# Tuning a nanobody against a TY-Chap domain

A surface that mixes aromatic rings with charged groups poses an awkward chemical problem. A binder has to cover the greasy patches while giving the nearby charges either a partner or room for water. This site on the TY-Chap central domain-containing protein from Propionibacterium sp. is such a surface, built from strands and loops.

Target sequence: MTEPQLNQDVVNKVQDMLLAIAQGVTLVQKGVFSVRNGSARAFVEVRTRDTFSWVRIAIPLLRGVPASPELADFVAHDDSYIFGHLYLDKWDDGTAVFFVHSLLADYLDEAELGHALGGMMGVADDLDDELKARFGGERFHEDD

Starting nanobody sequence: EVQLVESGGGLVQAGGSLRLSCVASGIIDVLNVLAWYRQPPGNERDWVATIFIFSKSYADSVKGRFTVSRDNAKNTLYLQMNSLEPEDTATYYCWDKNLDIWGQGTLVTVSS

Predicted complex (target, then binder):
Amino acid sequence: MTEPQLNQDVVNKVQDMLLAIAQGVTLVQKGVFSVRNGSARAFVEVRTRDTFSWVRIAIPLLRGVPASPELADFVAHDDSYIFGHLYLDKWDDGTAVFFVHSLLADYLDEAELGHALGGMMGVADDLDDELKARFGGERFHEDD
Amino acid sequence: EVQLVESGGGLVQAGGSLRLSCVASGIIDVLNVLAWYRQPPGNERDWVATIFIFSKSYADSVKGRFTVSRDNAKNTLYLQMNSLEPEDTATYYCWDKNLDIWGQGTLVTVSS
């Protein structure tokens, strides 16, 4: 297996769009960007497979959440967002909770990326507060 | 296919320090969840530490003594082990949770 598949033209396009629509954009790895707005931090990753590319937006919300049927049921029935959905990932020290979304990158423009990313980041702080109050865990901290 | 190789194990006196490395043969996605485990002689493999980007977590038995870190440019995961105790004697393994791949391990022996 050779290097990971990345379409550099798409990566450059996404970087340019992020710099136009957001503050606090940092390159974390080739094709992976961090975008900060207040306490919210999103990761925007360009992925490529064969004939197309897409953007994965992931906002880490909580870690160390006790597993429970109530949490799983809440996530399974939560259809509250125009962009994004909650995703649970089992870790050794508890459940991690993410807010995630994918966009087809080949035709993506600033308006669509701006609405998706901005919308998701705009609700992220309230979302992690609500989930923590109901289900426990700890927020992901930038200083940690 | 990516392979993980641990190194840095050895014999150390109680109270001493060691730094373990886990080098990947290829690029690891920065968003992958990486972990250290250890297997004491005659026992099951126990979780030690996890790292995800800037977030780190530790088993209670190693908090304050061990530090996990990651160098993305070198595709390397580290475990800094300070104030070592005989109970830390084990084979230490690194794990990429997303790829579900393990290293072959490096032996750490802490003598009294």

Variants of this 112-residue nanobody were ranked in turn, each made from and compared with the best design so far, called the reference. All structures and outcomes here were predicted by computer, and none was measured in an experiment.

In the starting model, the binder's CDR1 loop lay against target strand residues including Q29, V32, F43 and E45. CDR2 met the target's R63 and an aromatic patch around W91, F98 and F140. CDR3 reached the target's D89, while the framework met its D92 and D93.

Step 1. The binder bearing K97E was predicted to fall far short of the reference. In CDR3, K97 had formed a salt bridge with the target's D89, hydrogen bonded to the backbone of K90 and rested against W91. The variant could not be placed reliably on the target. Glutamate probably turned an attraction to D89 into a repulsion, and the change was dropped.

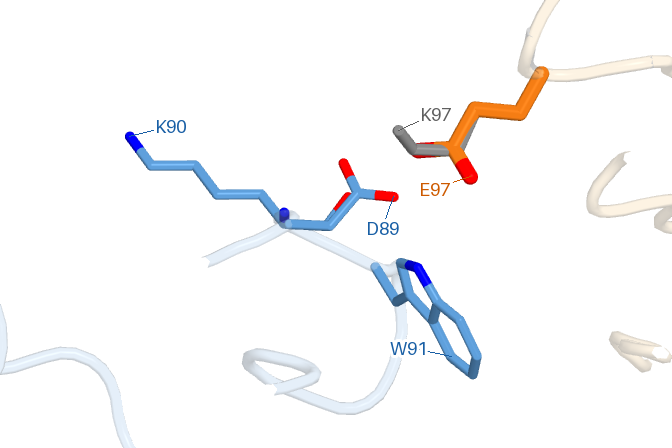
K97E, overlaid on the earlier pose, with the old side chain in gray, the new one in orange and target residues D89, K90 and W91 in blue. Dashes in these pictures mark polar contacts in a single prediction; the discussion ignores those that don't recur across predictions.

Step 2. In the variant with V30I and F52Y, modelled binding was about as strong as in the reference. In CDR1, I30 kept valine's packing against the target's V28, Q29 and V32, and its backbone hydrogen bond to Q29. In CDR2, Y52 covered the target's P60, W91, F98 and F140 as phenylalanine had. Framework Y37 also settled against the target's D92, but these conservative changes otherwise preserved the contacts. Neither was kept.

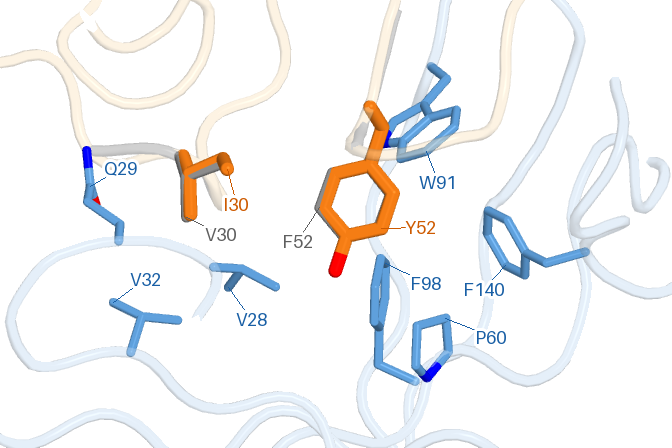
V30I and F52Y with target residues V28, Q29, V32, P60, W91, F98 and F140.

Step 3. With D29N and K56E, predicted affinity rose. D29 in CDR1 had held a negative charge near the target's E45, whereas neutral, similarly sized N29 hydrogen bonded to it. In CDR2, position 56 lost its backbone hydrogen bond to the target's R63 and now only grazed it. Relief of the repulsion seemed the likelier cause, though this step could not separate the changes. Both entered the new reference.

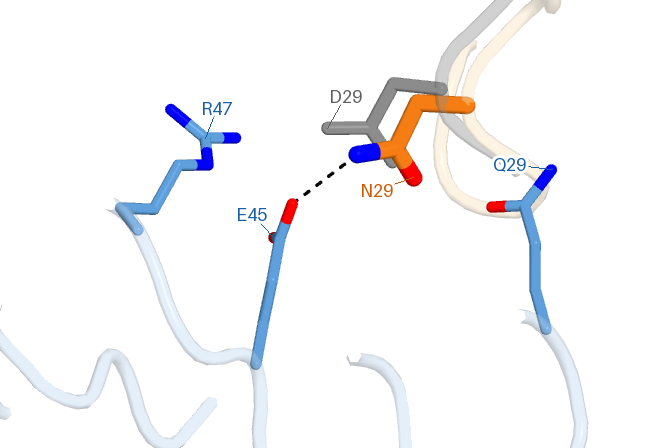
D29N with target residues Q29, E45 and R47.

Step 4. Computed binding after S55G and S57G was worse than that of the reference. Both CDR2 serines had hydrogen bonded to the target's R63, with S55 also lying against R63 and F140, and S57 bonding to D93. G55 reached R63 through its backbone, while G57 made little contact. Losing the hydroxyls and loosening the loop may both have mattered, so the serines stayed.

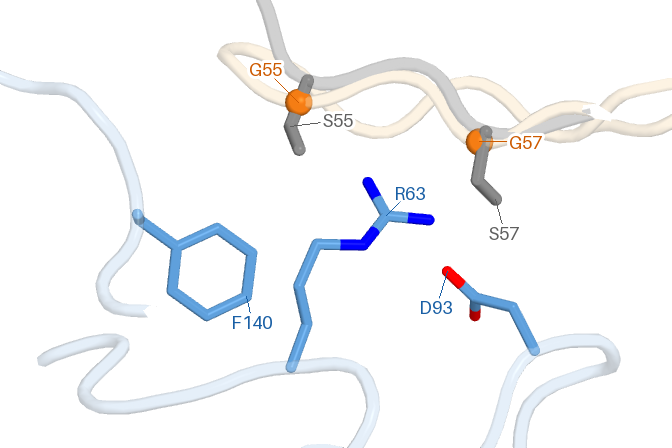
S55G and S57G with target residues R63, D93 and F140.

Step 5. The binder carrying T50N and K97H underperformed the reference by a wide predicted margin. T50 in CDR2 had only brushed the target's R63 and D92, while K97 had engaged D89 and W91. No dependable complex emerged, and the pair was discarded. Histidine, shorter than lysine and mostly neutral, would make a poor salt bridge partner, but T50N may have contributed too.

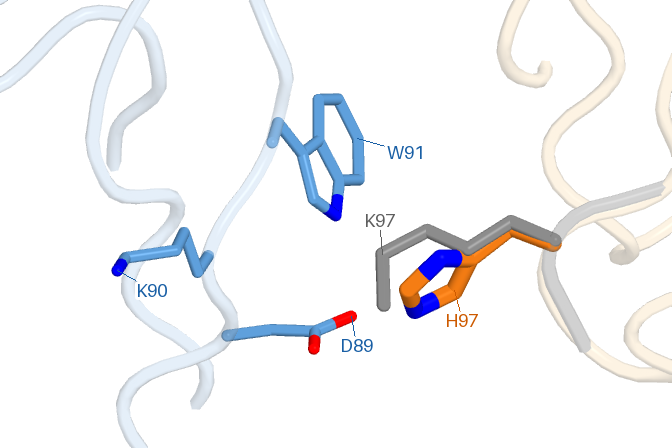
K97H, overlaid on the earlier pose, with target residues D89, K90 and W91.

Step 6. In the S55F and S57Q variant, binding was predicted to be far weaker than in the reference. The small serines had fitted beside the target's R63, D93 and F140. Phenylalanine has no hydroxyl and glutamine reaches much farther, so crowding or lost hydrogen bonds were plausible causes. The new contacts were too uncertain to read, and the reference stood.

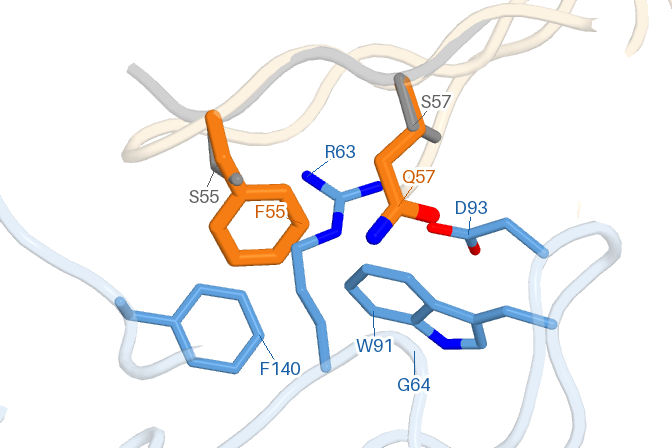
S55F and S57Q, overlaid on the earlier pose, with target residues including R63, D93 and F140.

Step 7. With V33I and W95L, expected affinity fell. I33 in CDR1 still leaned on the target's W91. In CDR3, W95 had skimmed the target's D92, and L95 made no lasting contact. Elsewhere, binder Y37 lost its packing against D92, and K97 lost its hold on D89 and W91. One or both original residues may have helped position their neighbours, and both were retained.

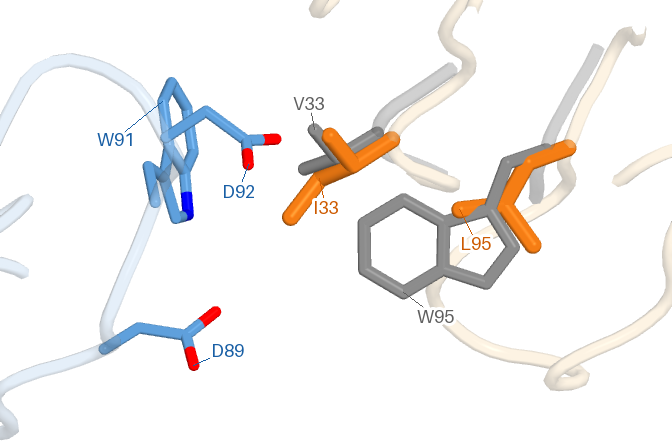
V33I and W95L with target residues D89, W91 and D92.

Step 8. Modelled binding after F52Y alone was far worse than that of the reference. F52 had nestled among the target's P60, W91, F98 and F140, and the variant found no convincing placement. Burying a hydroxyl can be costly, yet the same tyrosine had been tolerated in step 2. The different residues at binder positions 29, 30 and 56 may have mattered, but the contacts did not explain how. F52 stayed.

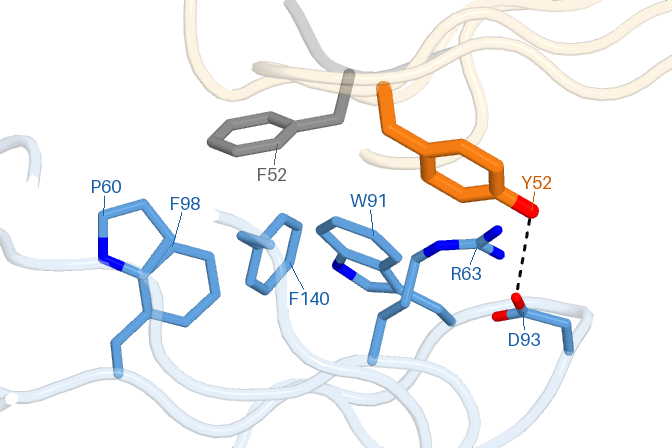
F52Y with target residues including P60, W91, F98 and F140.

Step 9. The binder bearing F52Y and F54W trailed far behind the reference in the predictions. F54 in CDR2 had lain against the target's F140 and H141, beside the patch covered by F52. Where the larger rings sat could not be established. Since F52Y alone had already done badly, this said little about tryptophan, and neither change was kept.

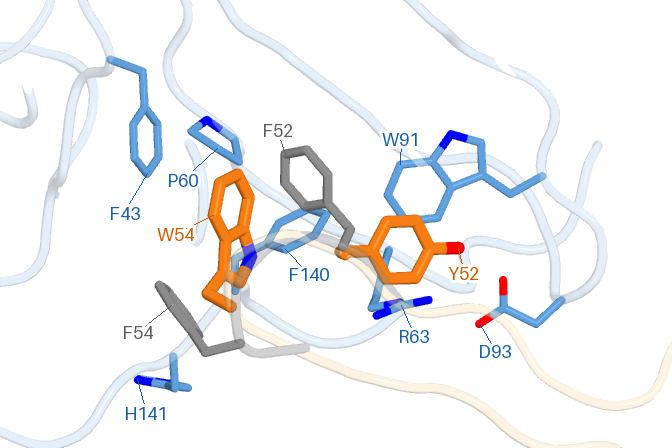
F52Y and F54W, overlaid on the earlier pose, with target residues including P60, W91, F140 and H141.

Step 10. In the F54H variant, predicted binding was stronger than in the reference. Histidine gave up phenylalanine's packing against the target's F140 and H141 and only just reached D143, so the contacts did not account for the gain. A more polar residue may have suited this spot near the target's charged tail. This variant became the reference.

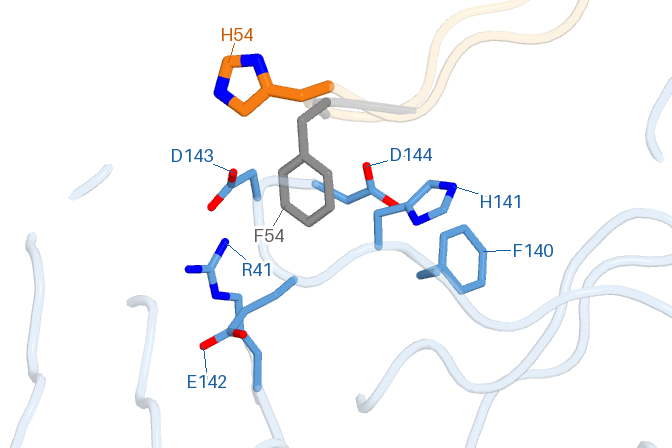
F54H with target residues R41 and F140 through D144.

Step 11. With N29Q and S57W, computed affinity dropped steeply. N29 had hydrogen bonded to the target's E45, while S57 had bonded to R63 and sat against D93. The variant gave no trustworthy arrangement. A longer amide might have overshot E45, or tryptophan might have crowded the serine's niche, but the effects could not be separated. Both changes were dropped.

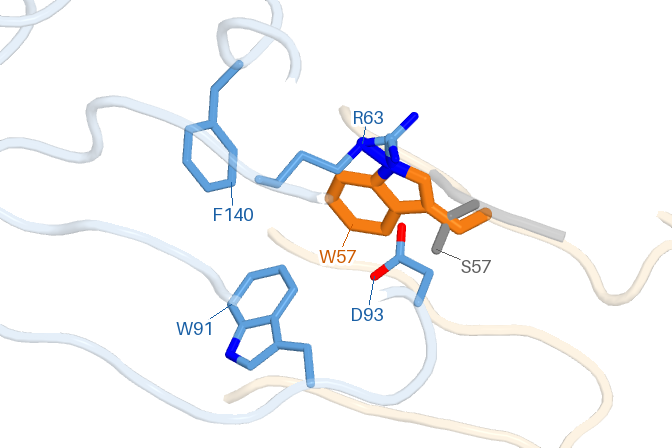
S57W with target residues R63, W91, D93 and F140.

Step 12. Predicted binding after E56K was on par with that of the reference. Glutamate and the restored lysine each made only glancing contact with the target's R63, which probably explained why reversing the charge mattered so little. This also pointed to D29N as the source of the gain in step 3. The reference kept E56.

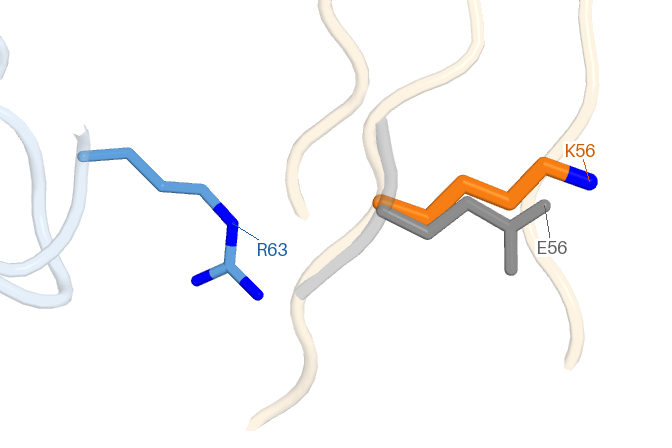
E56K with target residue R63.

Step 13. The binder with V33P and I53G was predicted to perform far below the reference. V33 had packed against the target's W91, and I53 in CDR2 against F43. Proline constrains the backbone and removes its amide hydrogen, while glycine removes the side chain altogether. Either could have disrupted this nonpolar packing, though the model offered no firm view of the complex. Neither went forward.

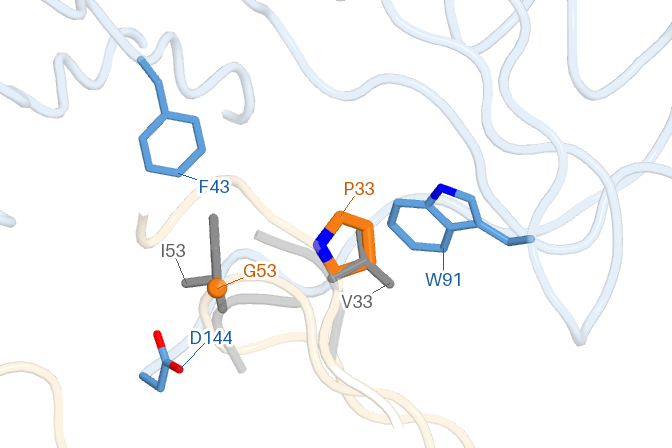
V33P and I53G with target residues F43, W91 and D144.

Step 14. In the V30R and F52L variant, modelled binding was much weaker than in the reference. V30 had fitted against the target's Q29 and V32, where a long, charged arginine may have been hard to house. Leucine at 52 would also lack the flat ring that had met the target's aromatic patch. With no reliable structure, neither change could be singled out, and both were set aside.

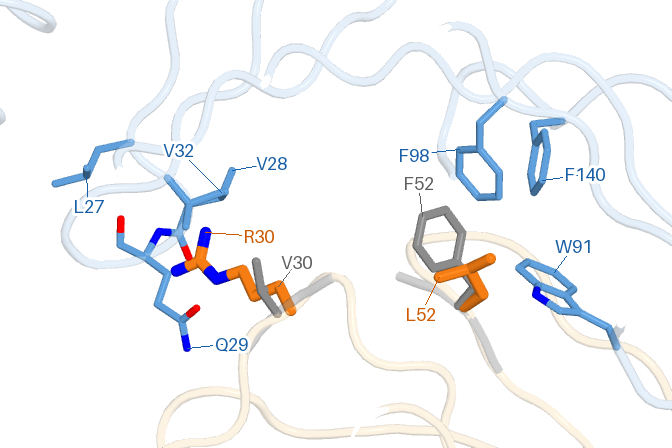
V30R and F52L, overlaid on the earlier pose, with target residues including Q29, V32, W91, F98 and F140.

Step 15. With T50H and H54D, predicted affinity increased. Where T50 had hardly reached the target's R63 and D92, H50 packed against W91 and D93, and framework W47 gained a hydrogen bond to D92. Position 54 traded a faint contact with the target's D143 for an equally faint one with R41. Histidine may have filled a gap, and aspartate may have suited the nearby positive charge. They joined the reference together.

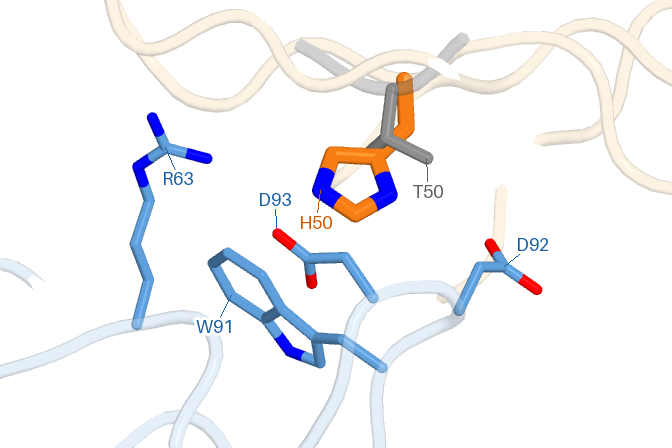
T50H with target residues R63, W91, D92 and D93.

Step 16. Computed binding after S55V roughly matched that of the reference. Serine had hydrogen bonded to the target's R63 and touched F140, whereas valine lay against R63. The new packing may have offset what was lost, and S55 was retained.

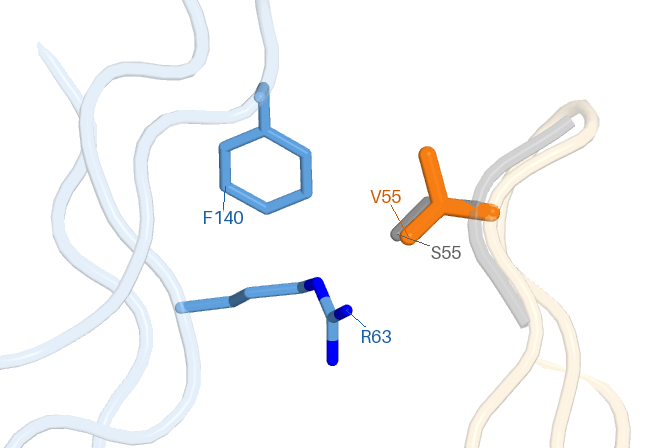
S55V with target residues R63 and F140.

The best design overall came from step 15, and differed from the start by D29N, T50H, F54D and K56E. It was predicted to bind far better than the starting nanobody, with a confidently modelled interface.

Final sequence: EVQLVESGGGLVQAGGSLRLSCVASGIINVLNVLAWYRQPPGNERDWVAHIFIDSESYADSVKGRFTVSRDNAKNTLYLQMNSLEPEDTATYYCWDKNLDIWGQGTLVTVSS

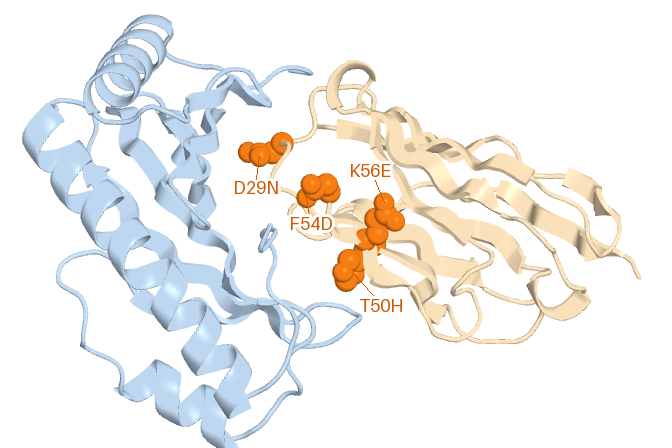
The final complex, with the target in pale blue, the binder in pale orange and side chains that differ from the start as orange spheres.

Against this target, the predictions favored a nonpolar centre with well-matched polar groups around it. Binder V30, L31, V33 and I53 covered the target's V32, F43 and W91, while F52 sat among P60, W91, F98 and F140. Phenylalanine was the safest choice there, since tyrosine was tolerated in only one background. Around that centre, the preferred residues were lysine at 97 for the target's D89, a short neutral amide at 29 for E45, and small side chains at 55 and 57 beside R63 and D93. Serine served at both, and valine also at 55. Framework Y37 and W47 held the target's acidic loop.

The predictions also favored a polar residue at binder position 54, with aspartate there and histidine at 50 the best pairing tried, while 56 accepted either charge. They argued against acids facing the target's E45 or D89. Less certainly, because these changes came in pairs, they disfavored bulk or glycine at 55 and 57, arginine at 30, proline at 33, glycine at 53 and the loss of W95.